# Mutating a nanobody against a TNase-like protein

The target is a TNase-like domain-containing protein from Rhodobacterales, possibly a single domain of it: MYLIDGDTADVGNDRFRLVGYDTPETYKPRCRYEKALGDEATRRARQLVREAGTVEFIVLPGRDKYGRGLARIFLHGHDLGSILISEGLARPYRGGRRQSWCG

The starting binder is this nanobody: EVQLVESGGGVVQPGGSLRLSCAASGFTISSYGMYWYRQAAGIERELIASIYSSGYTNYVDSVKGRFTISRDNSENTMYLQMNSLRAEDTGLYYCAALRITGGYDYFHYWGQGTLVTVSS

The site centres on the target strand from T54 to V59, flanked by loop residues G53, L60 and P61. Nearby lie M1, L3, D10 to G12, and helix residues R46, V49 and R50. Structures and outcomes here are computed: presumably fair guesses, but never measured.

Each variant is compared with the baseline, the best design so far, and its mutations are kept only if it ranks better. Numbering is sequential along each chain and follows no antibody scheme.

1. What happens in CDR3 with T to Y at position 101, Y to I at position 104 and D to I at position 105? Binder Y104 pairs its backbone with target M1 and rests against Y2, while T101 and D105 only graze the target. The variant ranks far worse. It has no reliable modelled pose, and the three mutations cannot be judged separately.

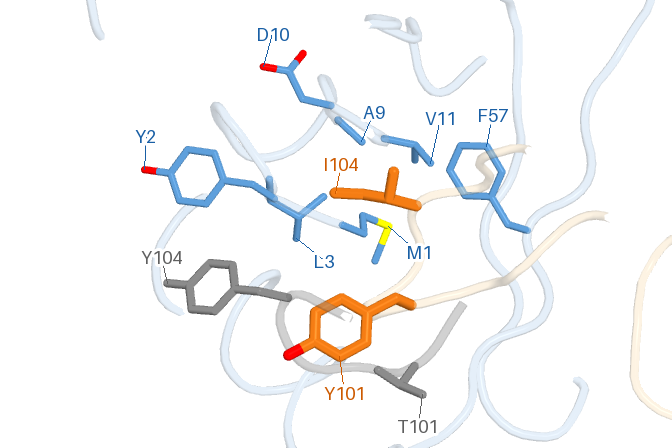
Positions 104 (Y to I) and 101 (T to Y) are overlaid on the baseline pose, with old side chains gray, new ones orange, and target residues including M1, Y2 and V11 blue. Here and below, any dashes link polar atoms that lie close in one sampled model; some don't hold up in repeat predictions, and the text doesn't count them.

2. How does S to T at position 53 fare? This CDR2 serine lightly touches target E56. Threonine ranks far worse, leaving the binder's placement uncertain. So faint a contact does not explain the result, though branching next to the backbone may disturb the loop.

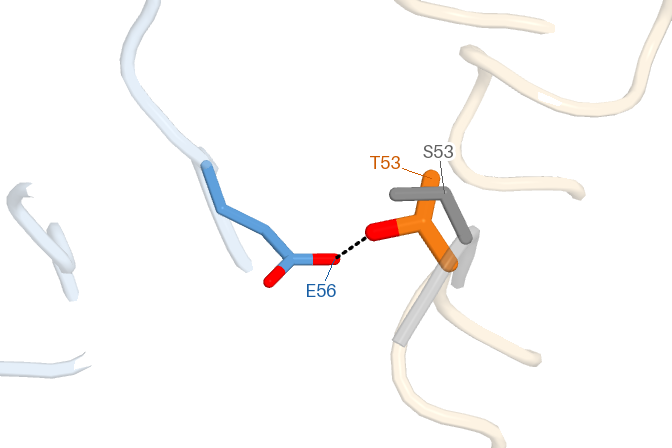
S to T at binder position 53 is shown beside target E56.

3. What does G to Q at position 102 do? In CDR3, this glycine forms a backbone-to-backbone hydrogen bond with target G53. The design ranks far worse, and no dependable pose emerges. Glycine allows close approaches and unusual backbone angles, either of which this contact may need.

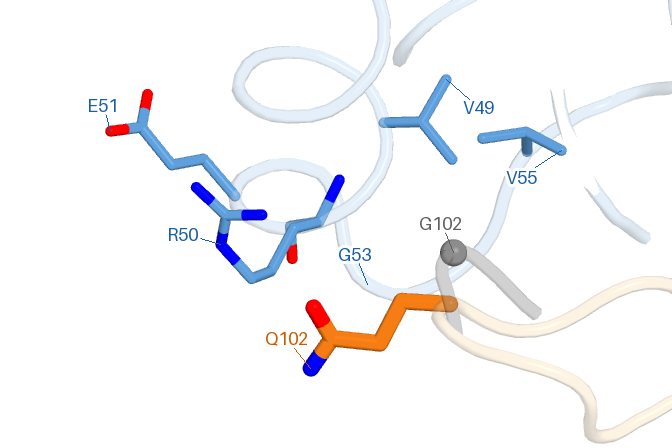
G to Q at binder position 102 appears with target V49, R50, G53 and V55.

4. What follows from Y to F at position 52? The CDR2 tyrosine lies against target E56 and I58 and hydrogen-bonds to the backbone of V59. Phenylalanine ranks worse. Its contacts are uncertain, but it lacks the hydroxyl, so it probably leaves the target strand short of a polar partner with nothing to compensate.

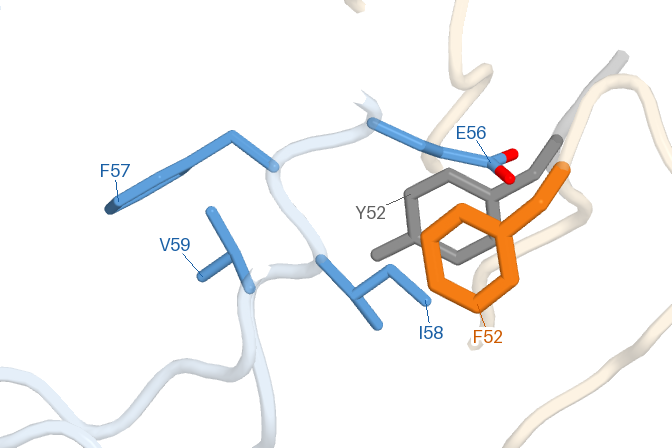
Y to F at binder position 52 faces target E56 to V59.

5. What about Y to F at position 35, N to F at position 58 and G to Y at position 102? Binder Y35, in CDR1, hydrogen-bonds to the target's F57 backbone and leans on V59. Binder N58 brushes target V59 and L60, and G102 bonds to target G53. Together they rank far worse, without a trustworthy pose. Losing the glycine could suffice, judging by variant 3, although the missing hydroxyl at 35 may contribute.

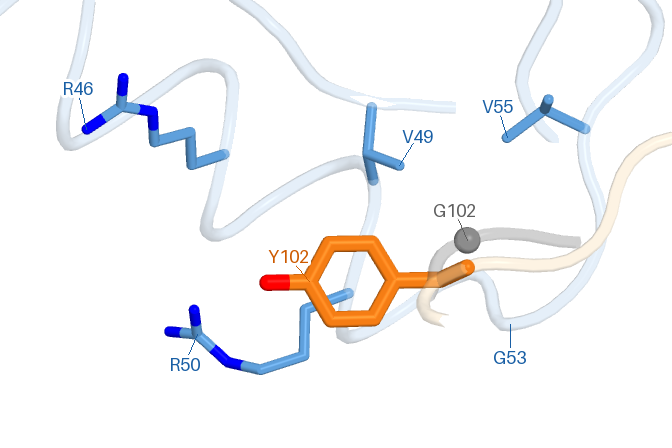
G to Y at binder position 102 is drawn with target R46, V49, R50 and G53.

6. How does T to R at position 101 compare? This CDR3 threonine skims target G53, T54 and V55. Arginine ranks far worse, and the binder cannot be placed with confidence. The old contacts offer little explanation; a long, charged side chain may be hard to accommodate here.

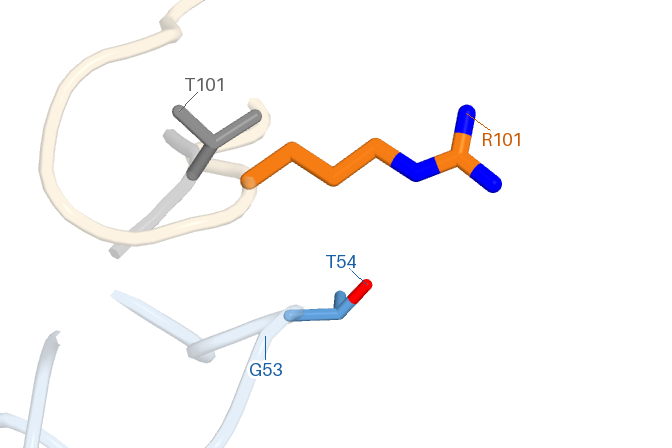
T to R at binder position 101 sits near target G53 and T54.

7. What comes of S to I at position 50, Y to I at position 52 and L to I at position 98? Binder S50 in CDR2 and L98 in CDR3 make glancing contacts around target V59, whose backbone bonds to binder Y52. This combination ranks far worse and yields no reliable pose. Isoleucine side chains cannot form hydrogen bonds, so they may suit the exposed strand backbone poorly.

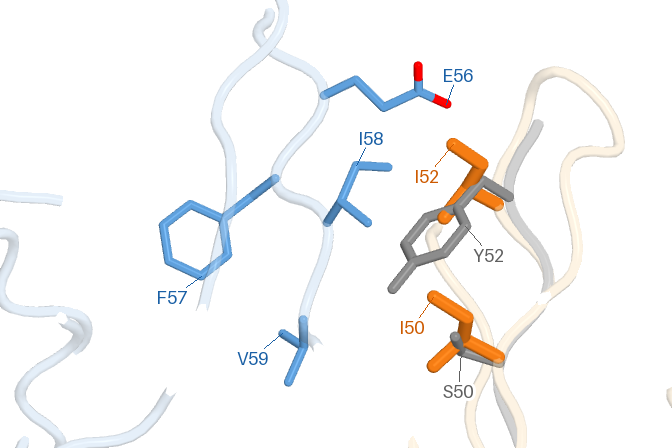
Y to I at position 52 and S to I at position 50 are overlaid on the baseline pose beside target E56 to V59.

8. What is the effect of S to A at position 54? The CDR2 serine hydrogen-bonds to target E56. With alanine the design ranks worse, and its pose is unresolved. Removing the hydroxyl likely costs the acidic side chain a partner that matters in this baseline.

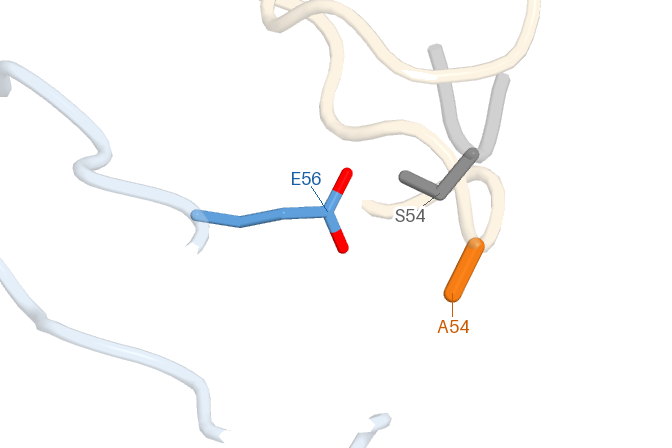
S to A at binder position 54 is shown with target E56.

9. Where do Y to R at position 52, I to T at position 100 and G to Q at position 102 lead? Binder I100, in CDR3, nestles among target M1, V11, V55 and F57 and pairs with the V55 backbone. Binder Y52 and G102 bond to target V59 and G53, respectively. The result ranks far worse, with no credible placement. Glutamine at 102 already does that alone, and a polar threonine in a hydrophobic patch may add to the cost.

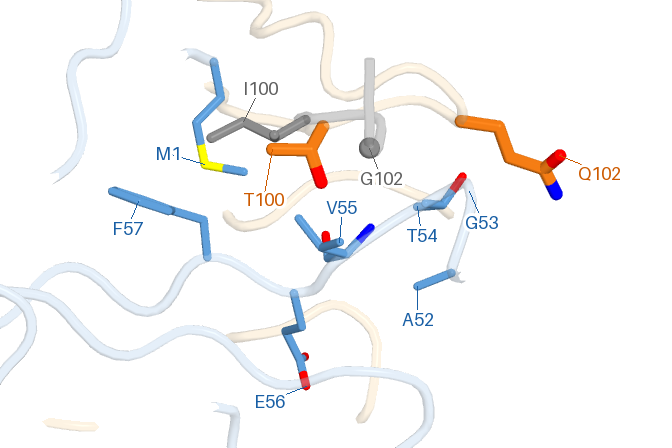
I to T at position 100 and G to Q at position 102 are overlaid on the baseline pose near target M1, G53, V55 and F57.

10. How does G to L at position 102 turn out? The glycine's contact is again its backbone bond to target G53. Leucine ranks far worse and gives no dependable pose. Polar and hydrophobic replacements have now each fared badly alone, suggesting that the difficulty lies in having a side chain at all.

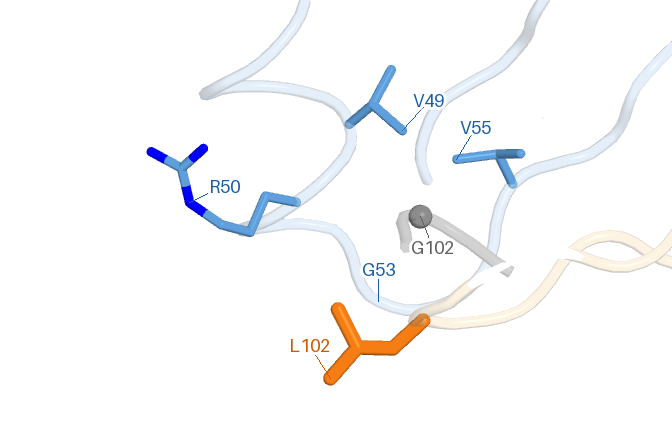
G to L at binder position 102 appears beside target V49, R50, G53 and V55.

11. What happens with Y to N at position 52, Y to F at position 104 and Y to E at position 106? On the target, the first tyrosine contacts E56, I58 and V59, the second M1 and Y2, and the third V11 and G12. The variant ranks better and becomes the baseline. Binder N52 still lies against target E56 and I58 but gives up the V59 backbone bond, while F104 and E106 make only faint contact. Binder Y35 now bonds to that backbone, and both Y35 and S50 reach target I58. Binder S54 loses its bond to target E56, and I100 lets go of target V55. A smaller residue at 52 may let its neighbours approach the strand, though no mutation is isolated.

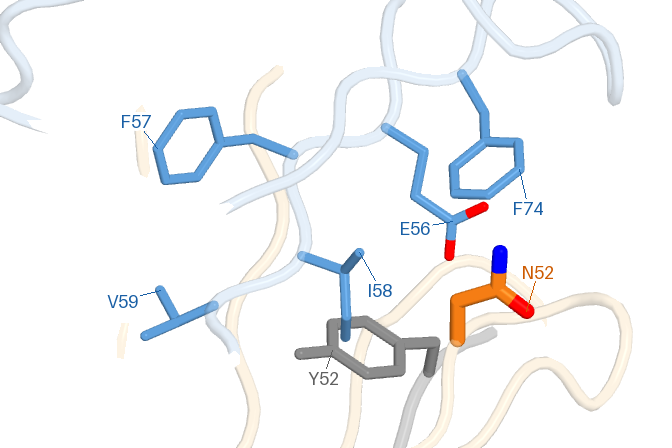
Y to N at binder position 52 is drawn with target E56 to V59 and F74.

12. What about Y to R at position 35, S to G at position 50 and T to Q at position 101? Binder Y35 and S50 both touch target I58 and bond to the V59 backbone, while T101 grazes target G53. This set ranks worse. Binder R35 merely rests on V59, and G50 has no lasting contact. Binder Q101 bonds to target T54, with further gains between R99 and T54, L98 and F57, and the I100 and V55 backbones. These CDR3 gains apparently cannot offset the losses at target I58 and V59.

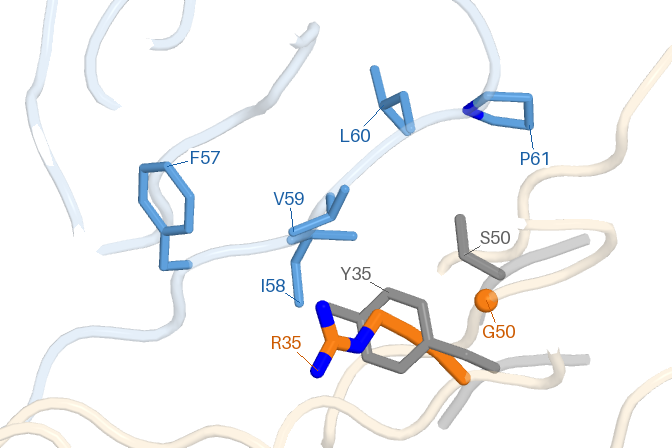
Y to R at position 35 and S to G at position 50 face target F57 to P61.

13. What does I to L at position 100 do? In this baseline the isoleucine sits against target V11 and F57. Leucine ranks far worse, and its contacts cannot be assigned. The two residues are alike in size and hydrophobicity, so the patch probably discriminates by shape.

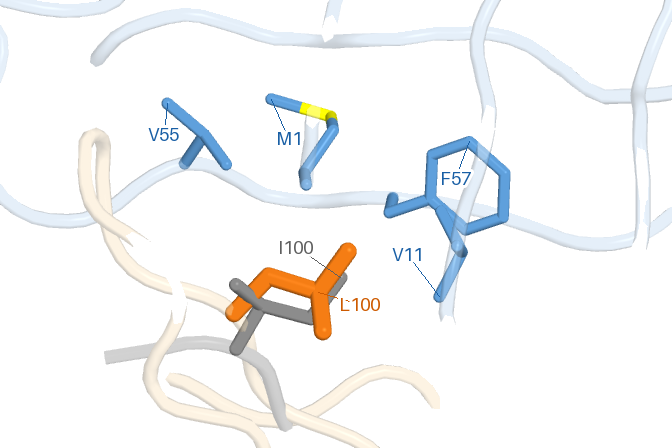
I to L at binder position 100 is shown among target M1, V11, V55 and F57.

14. How do S to N at position 54, L to F at position 98 and I to V at position 100 fare? Binder S54 now has no persistent contact, L98 brushes target F57, and I100 meets target V11 and F57. They rank far worse, leaving the pose in doubt. Valine may underfill the patch or phenylalanine may crowd it, but this variant cannot separate those effects.

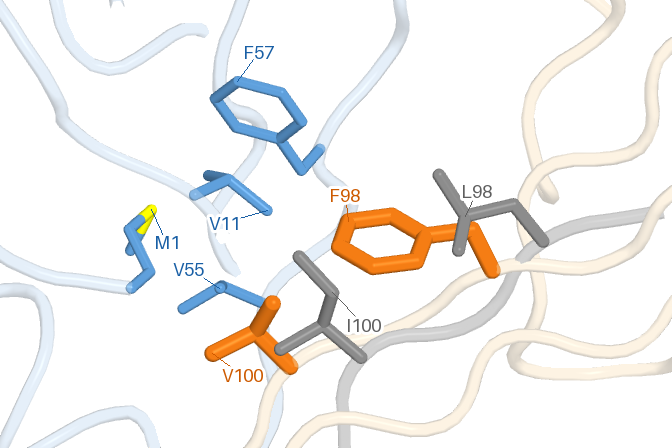
I to V at position 100 and L to F at position 98 appear with target M1, V11, V55 and F57.

15. What follows from F to A at position 104? The phenylalanine makes only slight contact with target M1. The ranking is about the same, and the baseline keeps F104. Alanine touches M1 just as lightly, which suggests that the ring contributes little in this pose.

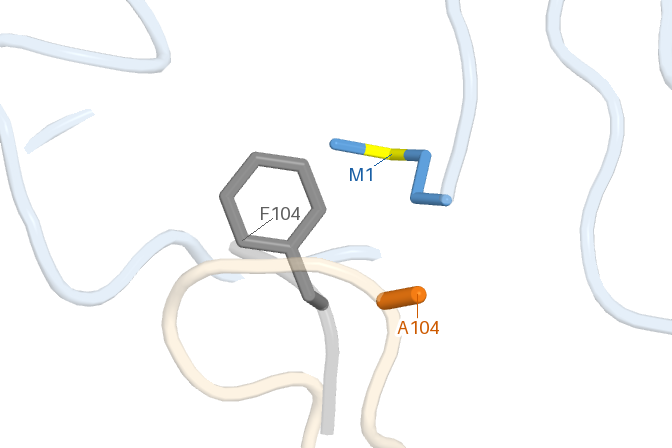
F to A at binder position 104 is drawn beside target M1.

16. How does I to Q at position 100 compare? The isoleucine's partners remain target V11 and F57. Glutamine ranks far worse, with no convincing pose. Burying its amide among hydrophobic side chains is likely costly, and it also lacks isoleucine's compact, branched shape.

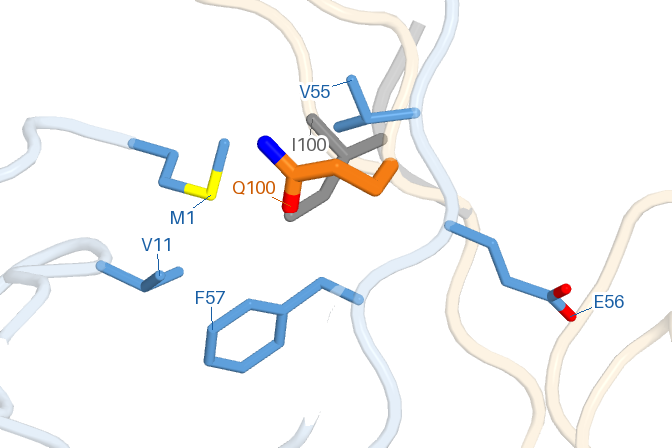
I to Q at position 100 is overlaid on the baseline pose near target M1, V11, V55 and F57.

17. What comes of S to R at position 53, N to L at position 58 and G to D at position 103? In CDR2, S53 hydrogen-bonds to target E56 and N58 rests on target L60; in CDR3, G103 skims target G53. This variant ranks better, so all three mutations enter the baseline. Binder R53 and L58 touch the target only lightly, and D103 makes no sustained contact. Elsewhere, binder E44 gains a salt bridge to target R63, L98 meets F57 and I100 regains V55, while Y35 loses I58 and S50 loses both I58 and its V59 bond. The benefit may come from a shifted pose, since the new side chains' own contacts do not explain it.

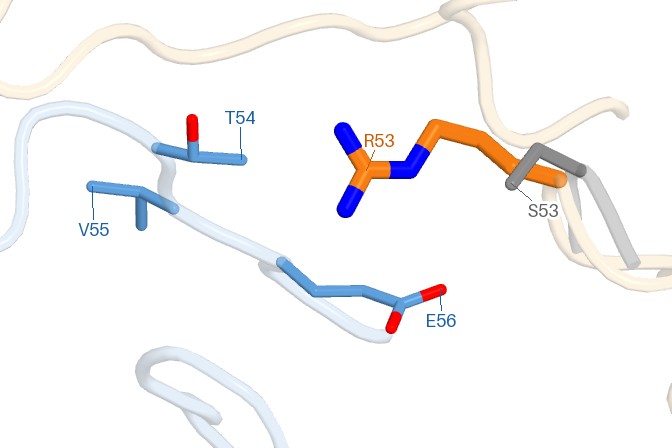
S to R at position 53 is shown near target T54, V55 and E56, with the earlier binder laid onto this variant's pose.

18. Where do Y to D at position 35, N to H at position 52 and R to H at position 53 lead? Binder Y35 bonds to the target backbone at F57 and V59, N52 lies against target E56, and R53 grazes target T54 and E56. The design ranks far worse and cannot be placed reliably. Aspartate is probably too short to reach the strand as tyrosine does, although either histidine could share the blame.

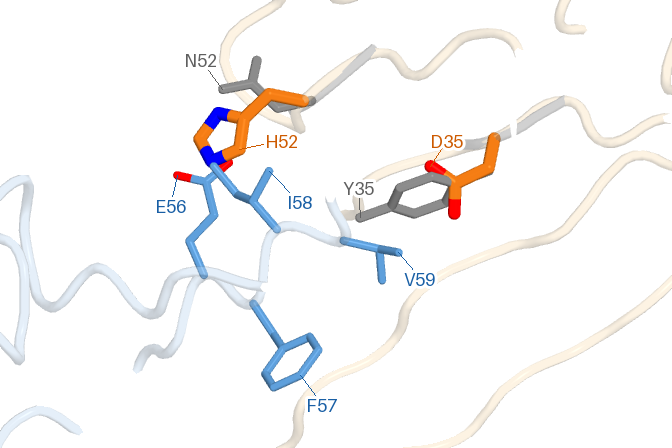
N to H at position 52 and Y to D at position 35 are overlaid on the baseline pose beside target E56 to V59.

19. What is the effect of L to N at position 58, which restores the starting residue? The leucine only brushes target I58 and L60. Asparagine ranks better and is kept. It settles against target L60, while the binder's R53 backbone bonds to target E56 and binder E106 reaches target M1. Binder E44 loses its salt bridge, and L98 its contact with target F57. Asparagine seems to fit this edge better, so the gain in variant 17 likely comes from R53, D103 or both.

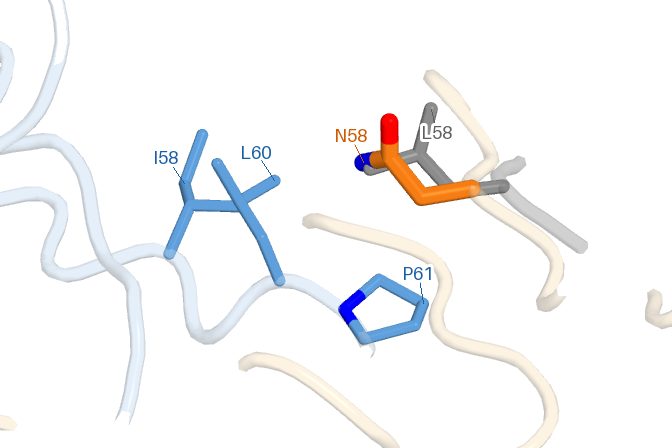
L to N at binder position 58 appears with target I58, L60 and P61.

The best design overall is variant 19: EVQLVESGGGVVQPGGSLRLSCAASGFTISSYGMYWYRQAAGIERELIASINRSGYTNYVDSVKGRFTISRDNSENTMYLQMNSLRAEDTGLYYCAALRITGDFDEFHYWGQGTLVTVSS

It carries Y to N at position 52, S to R at position 53, G to D at position 103, Y to F at position 104 and Y to E at position 106. It ranks far better than the start, with moderate confidence in its predicted interface.

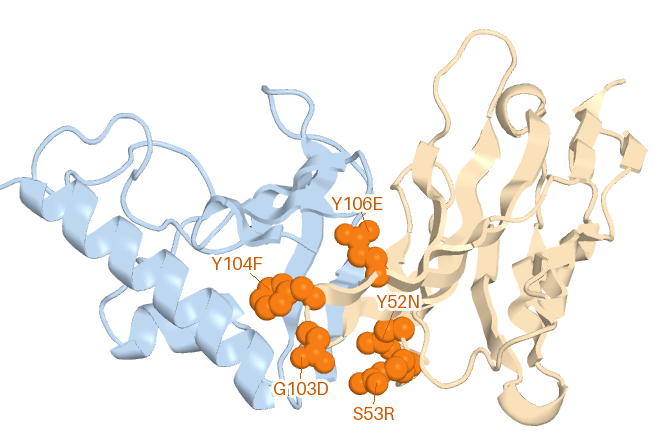
The final complex shows the target in pale blue and the binder in pale orange, with side chains that differ from the start as orange spheres.

For this target, the predictions favor polar partners along the exposed strand. Binder Y35 reaches the backbone of target F57 and V59, while N52 and the backbone of R53 bond to target E56. Further along, binder N58 is preferred over leucine beside target L60, and framework residues L47 and V60, never mutated here, cover target P61.

In CDR3, the predictions favor isoleucine at 100 against target M1, V11, V55 and F57, and glycine at 102 against target G53. Binder E106 bonds to the backbone of target M1 and G12. Binder F104 ends up against target M1, L3 and the helix, though alanine does about as well in an earlier baseline, so the need for a ring is unproven.

The mutations to avoid are those that add a side chain at 102, alter the shape or polarity of I100, or place threonine at 53, phenylalanine at 52 or arginine at 101. Alanine at 54 also ranks worse in the starting design. Replacing Y35 looks unfavorable too, although it is only ever tested alongside other mutations.